# Substitutions in a minibinder against FliW

The target is the flagellar assembly factor FliW.

Target sequence: MGTQIWTRRGNGMNATTAGSSRTGGSAADVPLIRFEGGIPGFPDVRAFVLQTIPDHERWFRLIGEEGEPAFLVVDPFLIVPDYEIEVPDDLLPGAKQEDVMVLAIVRVPEDPREATVNLRAPLVVDMRHRRGVQWVPTESPHSLRHPLFPHRPEAVGV

Starting binder sequence: SKTERKIAKLKKEYAKLMKKLRKNKRKLKKLLAAGGKDKKAVKKYKKRVAELSAQVTLVIIKLIQNEDKLKEERKAAAASGGGAAAALNQ

Predicted starting complex, target first:
């Protein structure tokens, strides 16, 4: 009905447990995350694997079940510690905040120093029920192209 | 291979930067747990953590680009070494 504000406290614990919790299990049975509305540009791809990156916590690959598309995603609270988003209670019905992970898609151009992160339209994932959605608020203070490397002038789209 | 050497070098740099980042994060955490009264020190270590975080992130992105490049090189090498046989059998 209403909305909730997500902060670092609501996301940090879930990020450390993502994708690596299988004890004694085979990699062949990696759980899928369903995006029933797809992800922009890929509306027909609805099942993804969230893979950890070795030795790099809070960074992940989000890969369609057939290998495409492949996204680089990051915990936005790692990039902006005071990151906050307002999420409708009905975005993921039945999801508990403690089970939800927020991920931001990283754009990697040819020059890696020009990489940006989409803080305006994050992915919101219920890790318990293995379902996700890209949340696109009508109003947001956050940038679609937040620089990952702060010494570069930020290209604010305002 | 050239790409494998780049990856090894980047992994060494990653480990070095992560040690520095963790050290500076611990110092910042300590200052904040004491109430953050030394605002100059807090600002200094926030800046250091941000700079180190950016360097780590850059190395990670380079690692991903080079690991993807290595996969493509190995795929191309496997296709080239076995490609004539595969083409003939298709």
């Amino acid at each position: 009905m209403g909305t909730q504000i997500w902060t670092r406290r609501g996301n940090g614990m879930n990020a450390t447990t993502a994708g690596s919790s299988r004890t004694g299990g085979s990699a062949a049975d990696v759980p899928l995350i369903r995006f029933e509305g797809g992800i922009p540009g890929f509306p027909d791809v609805r099942a993804f694997v969230l893979q950890t990156i070795p030795d790099h916590e809070r960074w992940f690959r989000l890969i369609g079940e057939e290998g495409e598309p492949a996204f680089l995603v990051v915990d936005p609270f790692l990039i902006v510690p005071d990151y906050e988003i307002e999420v409708p209670d009905d975005l993921l019905p039945g999801a508990k905040q403690e089970d939800v992970m927020v991920l931001a898609i990283v754009r990697v151009p040819e020059d890696p120093r020009e990489a940006t992160v989409n803080l305006r339209a994050p992915l919101v994932v219920d890790m318990r029920h293995r379902r996700g959605v890209q949340w696109v608020p009508t109003e947001s203070p956050h940038s679609l192209r937040h620089p990952l490397f702060p010494h570069r002038p930020e290209a604010v789209g305002v | 291979s050239k790409t494998e050497r780049k990856i090894a070098k980047l992994k060494k740099e990653y480990a070095k930067l992560m040690k520095k980042l963790r050290k500076n994060k611990r110092k910042l955490k300590k200052l904040l747990a004491a109430g953050g009264k030394d605002k100059k020190a807090v600002k200094k270590y926030k800046k250091r953590v941000a700079e180190l975080s950016a360097q780590v992130t850059l190395v990670i992105i380079k690692l991903i680009q080079n690991e993807d490049k290595l996969k493509e090189e190995r795929k191309a090498a496997a296709a080239s070494g076995g490609g004539a046989a595969a083409a003939l059998n298709q």

All structures and outcomes below are computed predictions, not measurements.

1. The starting binder is the first template, and the first mutant is L58V/I61V, in helix 2. Both original residues rest against target P112 and F149, and L58 also reaches target R113. The variant shows poorer predicted binding. It has no reliably modelled pose, but two shorter side chains may leave this nonpolar patch underfilled.

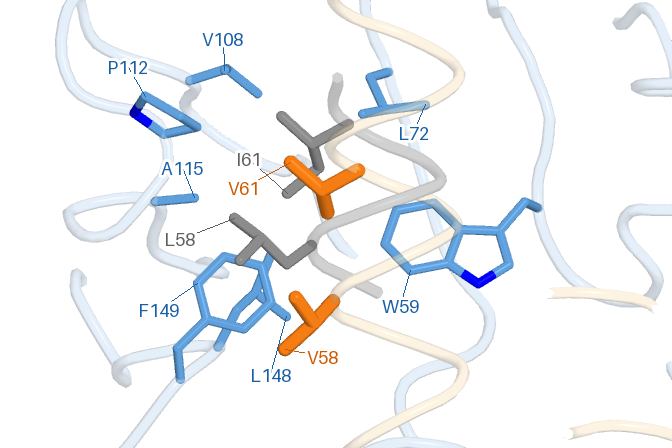
L58V/I61V near target W59, P112 and F149, with old side chains gray, new ones orange and target residues blue. Dashes in these pictures mark polar contacts in a single prediction; a bond that most other predictions lack is treated as absent in the text.

2. T57M/D68P replaces a threonine lying against target W59, L148 and F149, and an aspartate that forms a salt bridge with target R61. Predicted binding after these substitutions is worse than that of the template. The new contacts are uncertain. Proline removes the charge and tends to break helices, though the larger methionine could also be responsible.

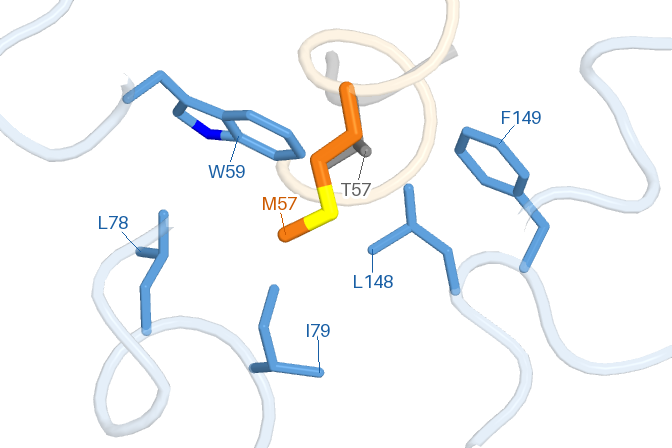
T57M beside target W59, L148 and F149.

3. Y14I/I60K alters two helices. Binder Y14, in helix 1, touches target D55 and H56 and hydrogen-bonds to the D55 backbone, while binder I60 meets target H56 and W59. With both substitutions present, the binder's hold is expected to loosen. No dependable pose emerges. Isoleucine cannot supply tyrosine's hydrogen bond, and lysine may be costly to bury.

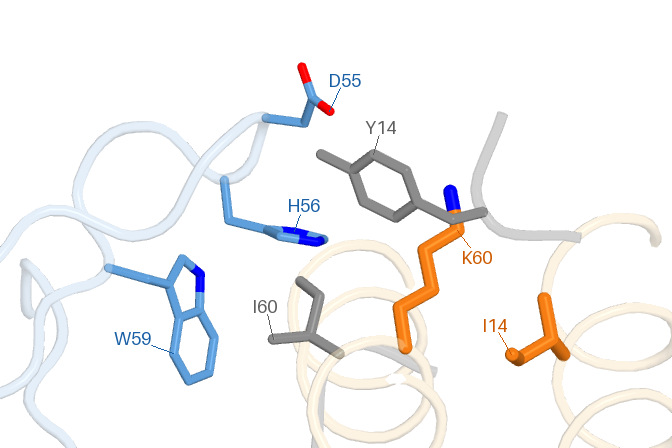
Y14I/I60K with target D55, H56 and W59.

4. L58G/I60V trims binder L58, which covers target P112, R113 and F149, and binder I60, next to target H56 and W59. The mutant shows weaker computed binding. Its placement is unresolved, but both substitutions remove nonpolar surface, and glycine may also destabilize the helix.

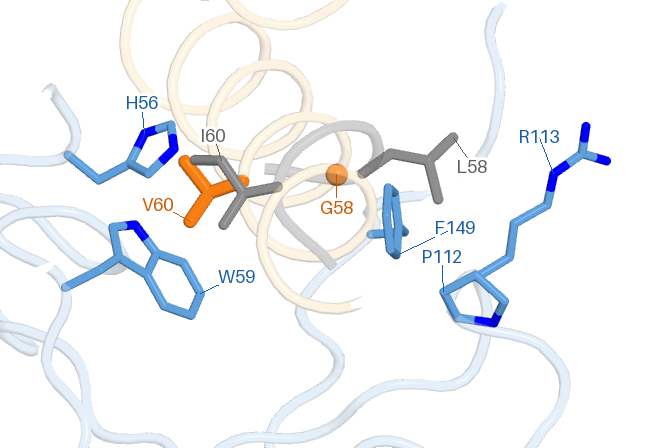
L58G/I60V among target H56, W59, P112, R113 and F149.

5. L58Y/I60H puts rings at the same two positions, which face the target's P112 and W59 regions respectively. Modelled binding after this pair is worse than the template's. No new contacts can be assigned with confidence. Rigid, partly polar rings may fit these sites less well than branched hydrocarbons do.

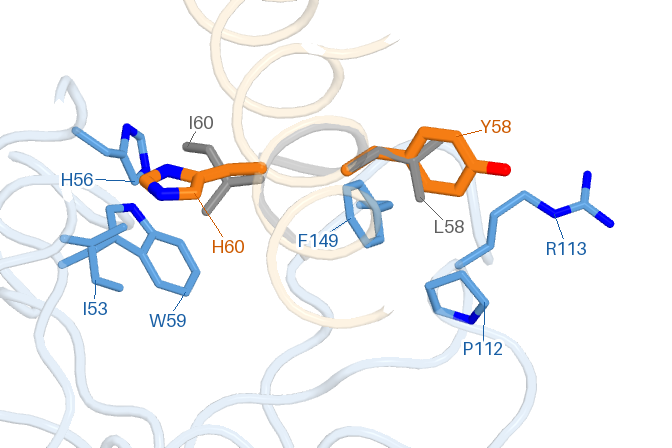
L58Y/I60H laid onto the template's pose, near target H56, W59, P112 and F149.

6. L58F/K62G changes two binder residues that both touch target P112, with L58 also meeting target R113 and F149. Provided both substitutions are present, the hold on the target is predicted to loosen. The binder cannot be placed reliably, so the cause is open: phenylalanine may crowd the site, or glycine may sacrifice packing and helix stability.

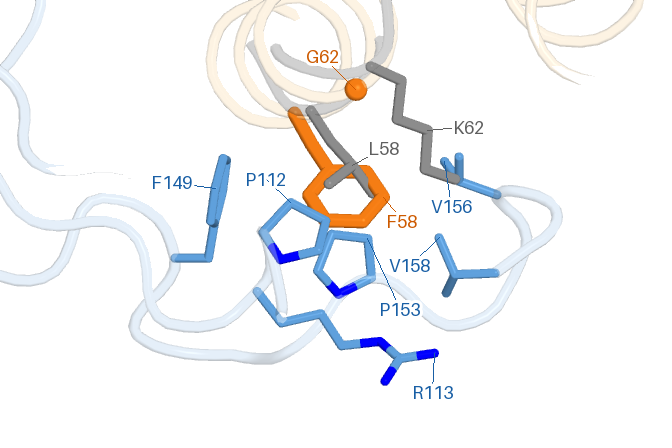
L58F/K62G near target P112, R113 and F149.

7. T57Y/I60N acts on two neighbours of target W59. Binder T57 also contacts target L148 and F149, and binder I60 contacts target H56. The variant shows poorer predicted binding, and the starting binder remains the template. The pose is uncertain, but tyrosine may be too bulky at 57, or asparagine too polar at 60.

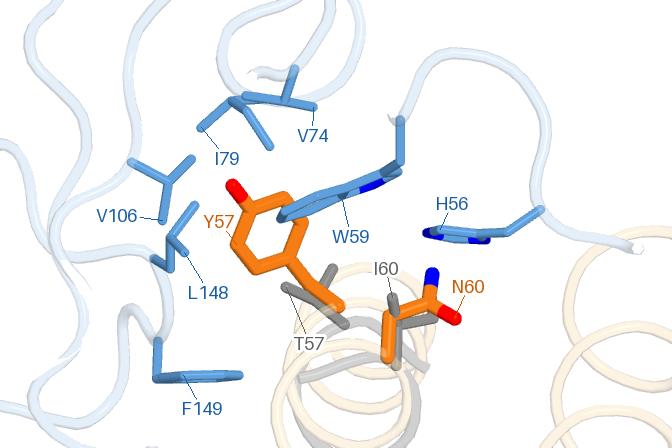
T57Y/I60N laid onto the template's pose, beside target H56, W59, L148 and F149.

8. I60L/D68N reshapes the side chain against target H56 and W59 and neutralizes the partner of target R61. Predicted binding after these substitutions is better than that of the template, and both are carried forward. The binder shifts, so that L60 lies against target L72 and N68 only grazes target A70. Binder K25 and K71 gain hydrogen bonds to the backbones of target D55 and G67, respectively. The new seating may outweigh the lost salt bridge, but neither substitution can be credited alone.

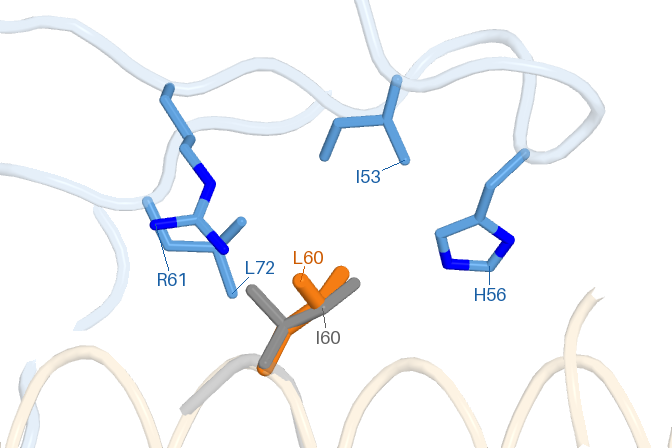
I60L with the old binder laid onto the new pose, among target I53, H56, R61 and L72.

9. Y14H replaces a tyrosine that, in the current template, only brushes target I53. With histidine present, the binder's hold is predicted to tighten greatly, and this mutant becomes the template. H14 hydrogen-bonds to target H56, and the pose moves again. Binder L60 now meets target H56 and W59, and binder I61 also reaches W59. Binder K25 loses its backbone bond, and binder V56 and T57 let go of H56. The smaller ring probably provides a well-placed polar contact while letting helix 2 settle against the tryptophan.

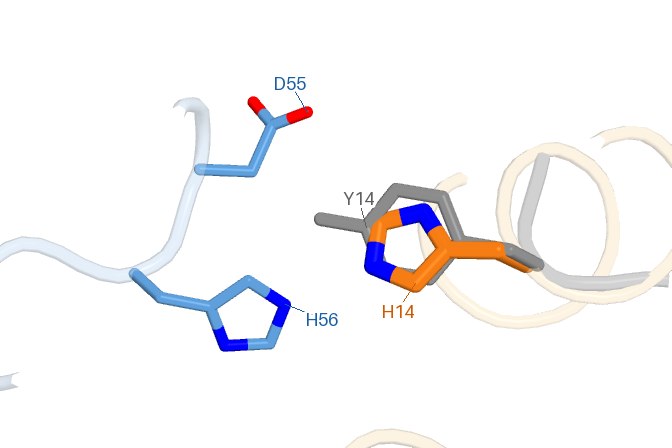
Y14H with the old binder laid onto the new pose, beside target D55 and H56.

10. L58D/E67L puts a charge where leucine covers target P112, R113 and F149, and removes the salt bridge between binder E67 and target R61. The mutant shows far poorer predicted binding. No trustworthy pose results. Burying a carboxylate against proline and phenylalanine is probably costly, and the missing ion pair may add to the loss.

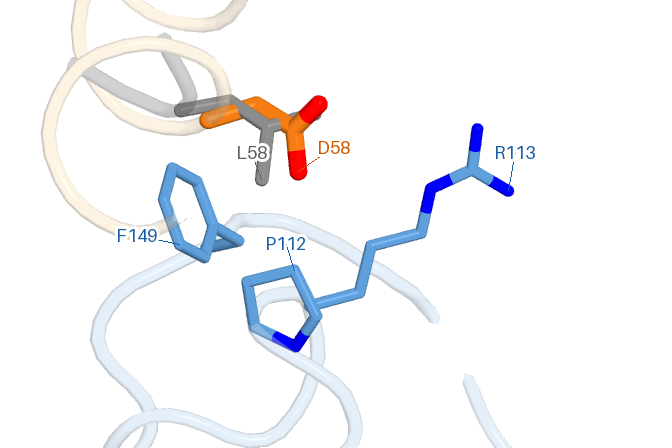
L58D laid onto the template's pose, against target P112, R113 and F149.

11. K11E reverses the charge of a helix 1 residue that has no persistent contact with the target. Computed binding after K11E is worse than the template's. The pose shifts, yet E11 makes no lasting contact either, so the contacts do not explain the result.

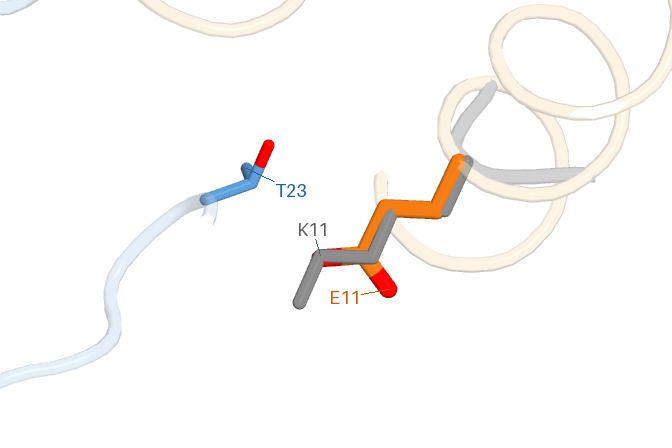
K11E with the old binder laid onto the new pose, shown with target T23.

12. I64M/Q65M replaces an isoleucine resting on target L72 and a glutamine that touches target V108 and P112 while hydrogen-bonding to the backbone of target P109 and E110. With both methionines present, the hold is expected to loosen sharply. M64 meets target F71 and L72, and M65 lies along target V108, E110 and P112 without the hydrogen bonds. In the shifted pose, binder V56 and T57 regain target H56 and binder L60 reaches target I53, but binder H14 loses its bond and binder L60 and I61 leave target W59. Glutamine's amide may help hold the helix in register, although the pair does not isolate its role.

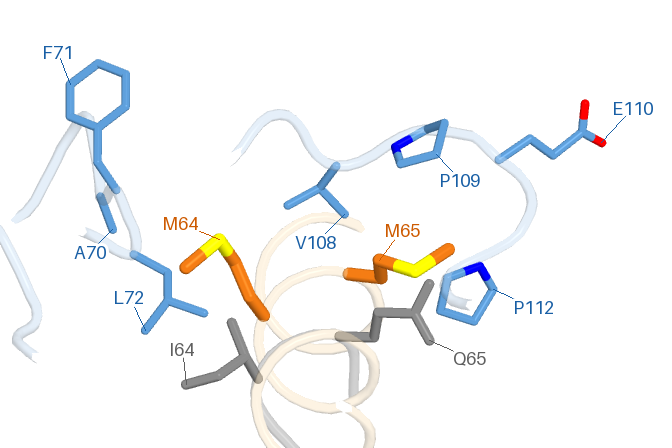
I64M/Q65M with target F71, L72, V108, P109, E110 and P112.

13. I61L/N68D changes an isoleucine surrounded by target W59, V108, P112, L148 and F149, and restores aspartate where asparagine has no stable partner. The variant shows better predicted binding and becomes the template. L61 keeps all those neighbours except L148, and D68 again forms a salt bridge with target R61. Binder A54 gains contact with target F149, and binder L58 with target P153. The ion pair, leucine's shape or both may account for the gain.

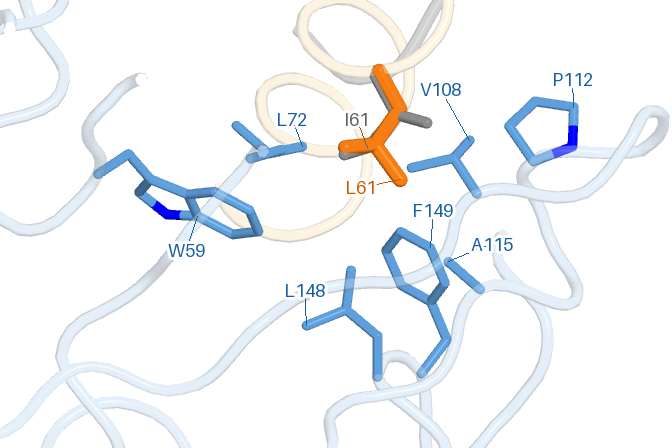
I61L among target W59, V108, P112, L148 and F149.

14. I64V shortens a side chain that lies against target R61 and L72. Predicted binding after I64V is on par with that of the template, which is retained. V64 keeps L72 but no longer reaches R61, suggesting that this extra contact contributes little.

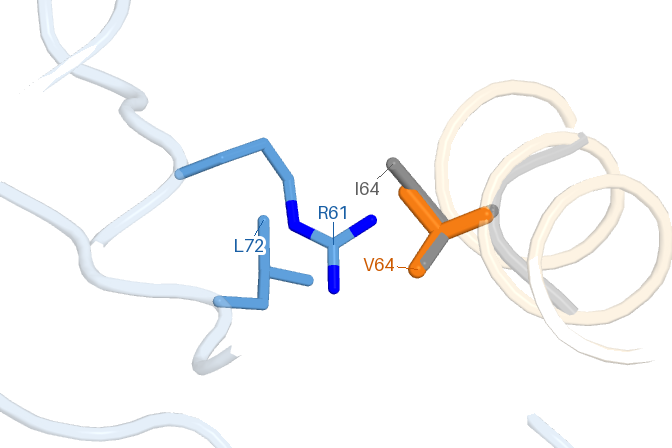
I64V beside target R61 and L72.

15. A54V enlarges a small residue touching target F149. With valine present, the binder's grip is expected to stay about the same, and the template keeps alanine. V54 still meets F149, while binder L58 loses target P153 and binder Q65 loses its packing against target P112. Any benefit of the added bulk may be offset by these losses.

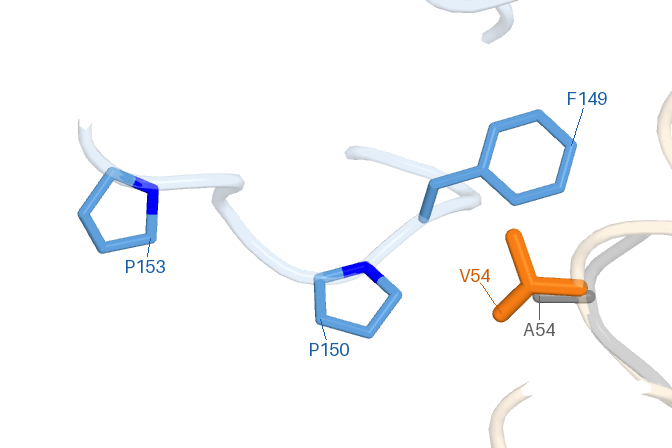
A54V near target F149, P150 and P153.

The best design overall is mutant 13. It differs from the start by Y14H/I60L/I61L and is predicted to bind far better, with a confidently modelled interface.

Final binder sequence: SKTERKIAKLKKEHAKLMKKLRKNKRKLKKLLAAGGKDKKAVKKYKKRVAELSAQVTLVLLKLIQNEDKLKEERKAAAASGGGAAAALNQ

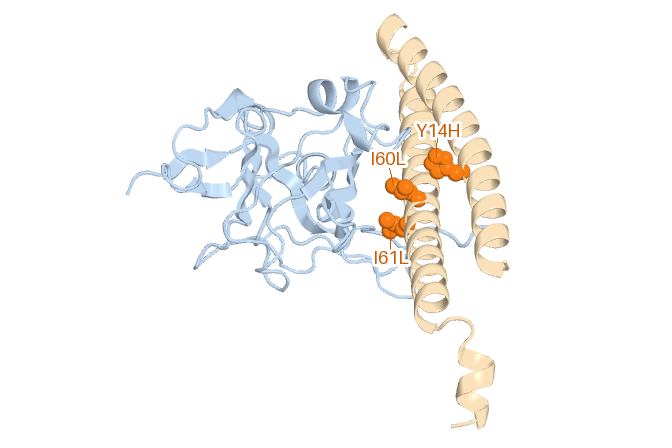
The final complex, with the target pale blue, the binder pale orange and the side chains that differ from the start as orange spheres.

Against FliW, the predictions favor a helix 2 face of medium-sized aliphatic side chains. Leucines at binder positions 58, 60 and 61, supported by T57, cover the surface formed by target H56, W59, V108, P112 and F149. Nearby, binder position 64 accepts isoleucine or valine, and position 54 alanine or valine.

Around this core, the predictions favor polar groups with specific partners. The clearest case is histidine at binder position 14, bonded to target H56, the only gain traced to a single substitution. The best model also pairs binder Q65 with the backbone of target P109 and E110, binder D68 with target R61, and binder R22 with target D55.

The predictions disfavor mutants with charged, aromatic or smaller residues at 58 or 60, glycine or proline in helix 2, or methionines at 64 and 65. These cautions come from paired substitutions, so each residue's share is uncertain. Glutamate at binder position 11 is disfavored on its own, even without a lasting target contact.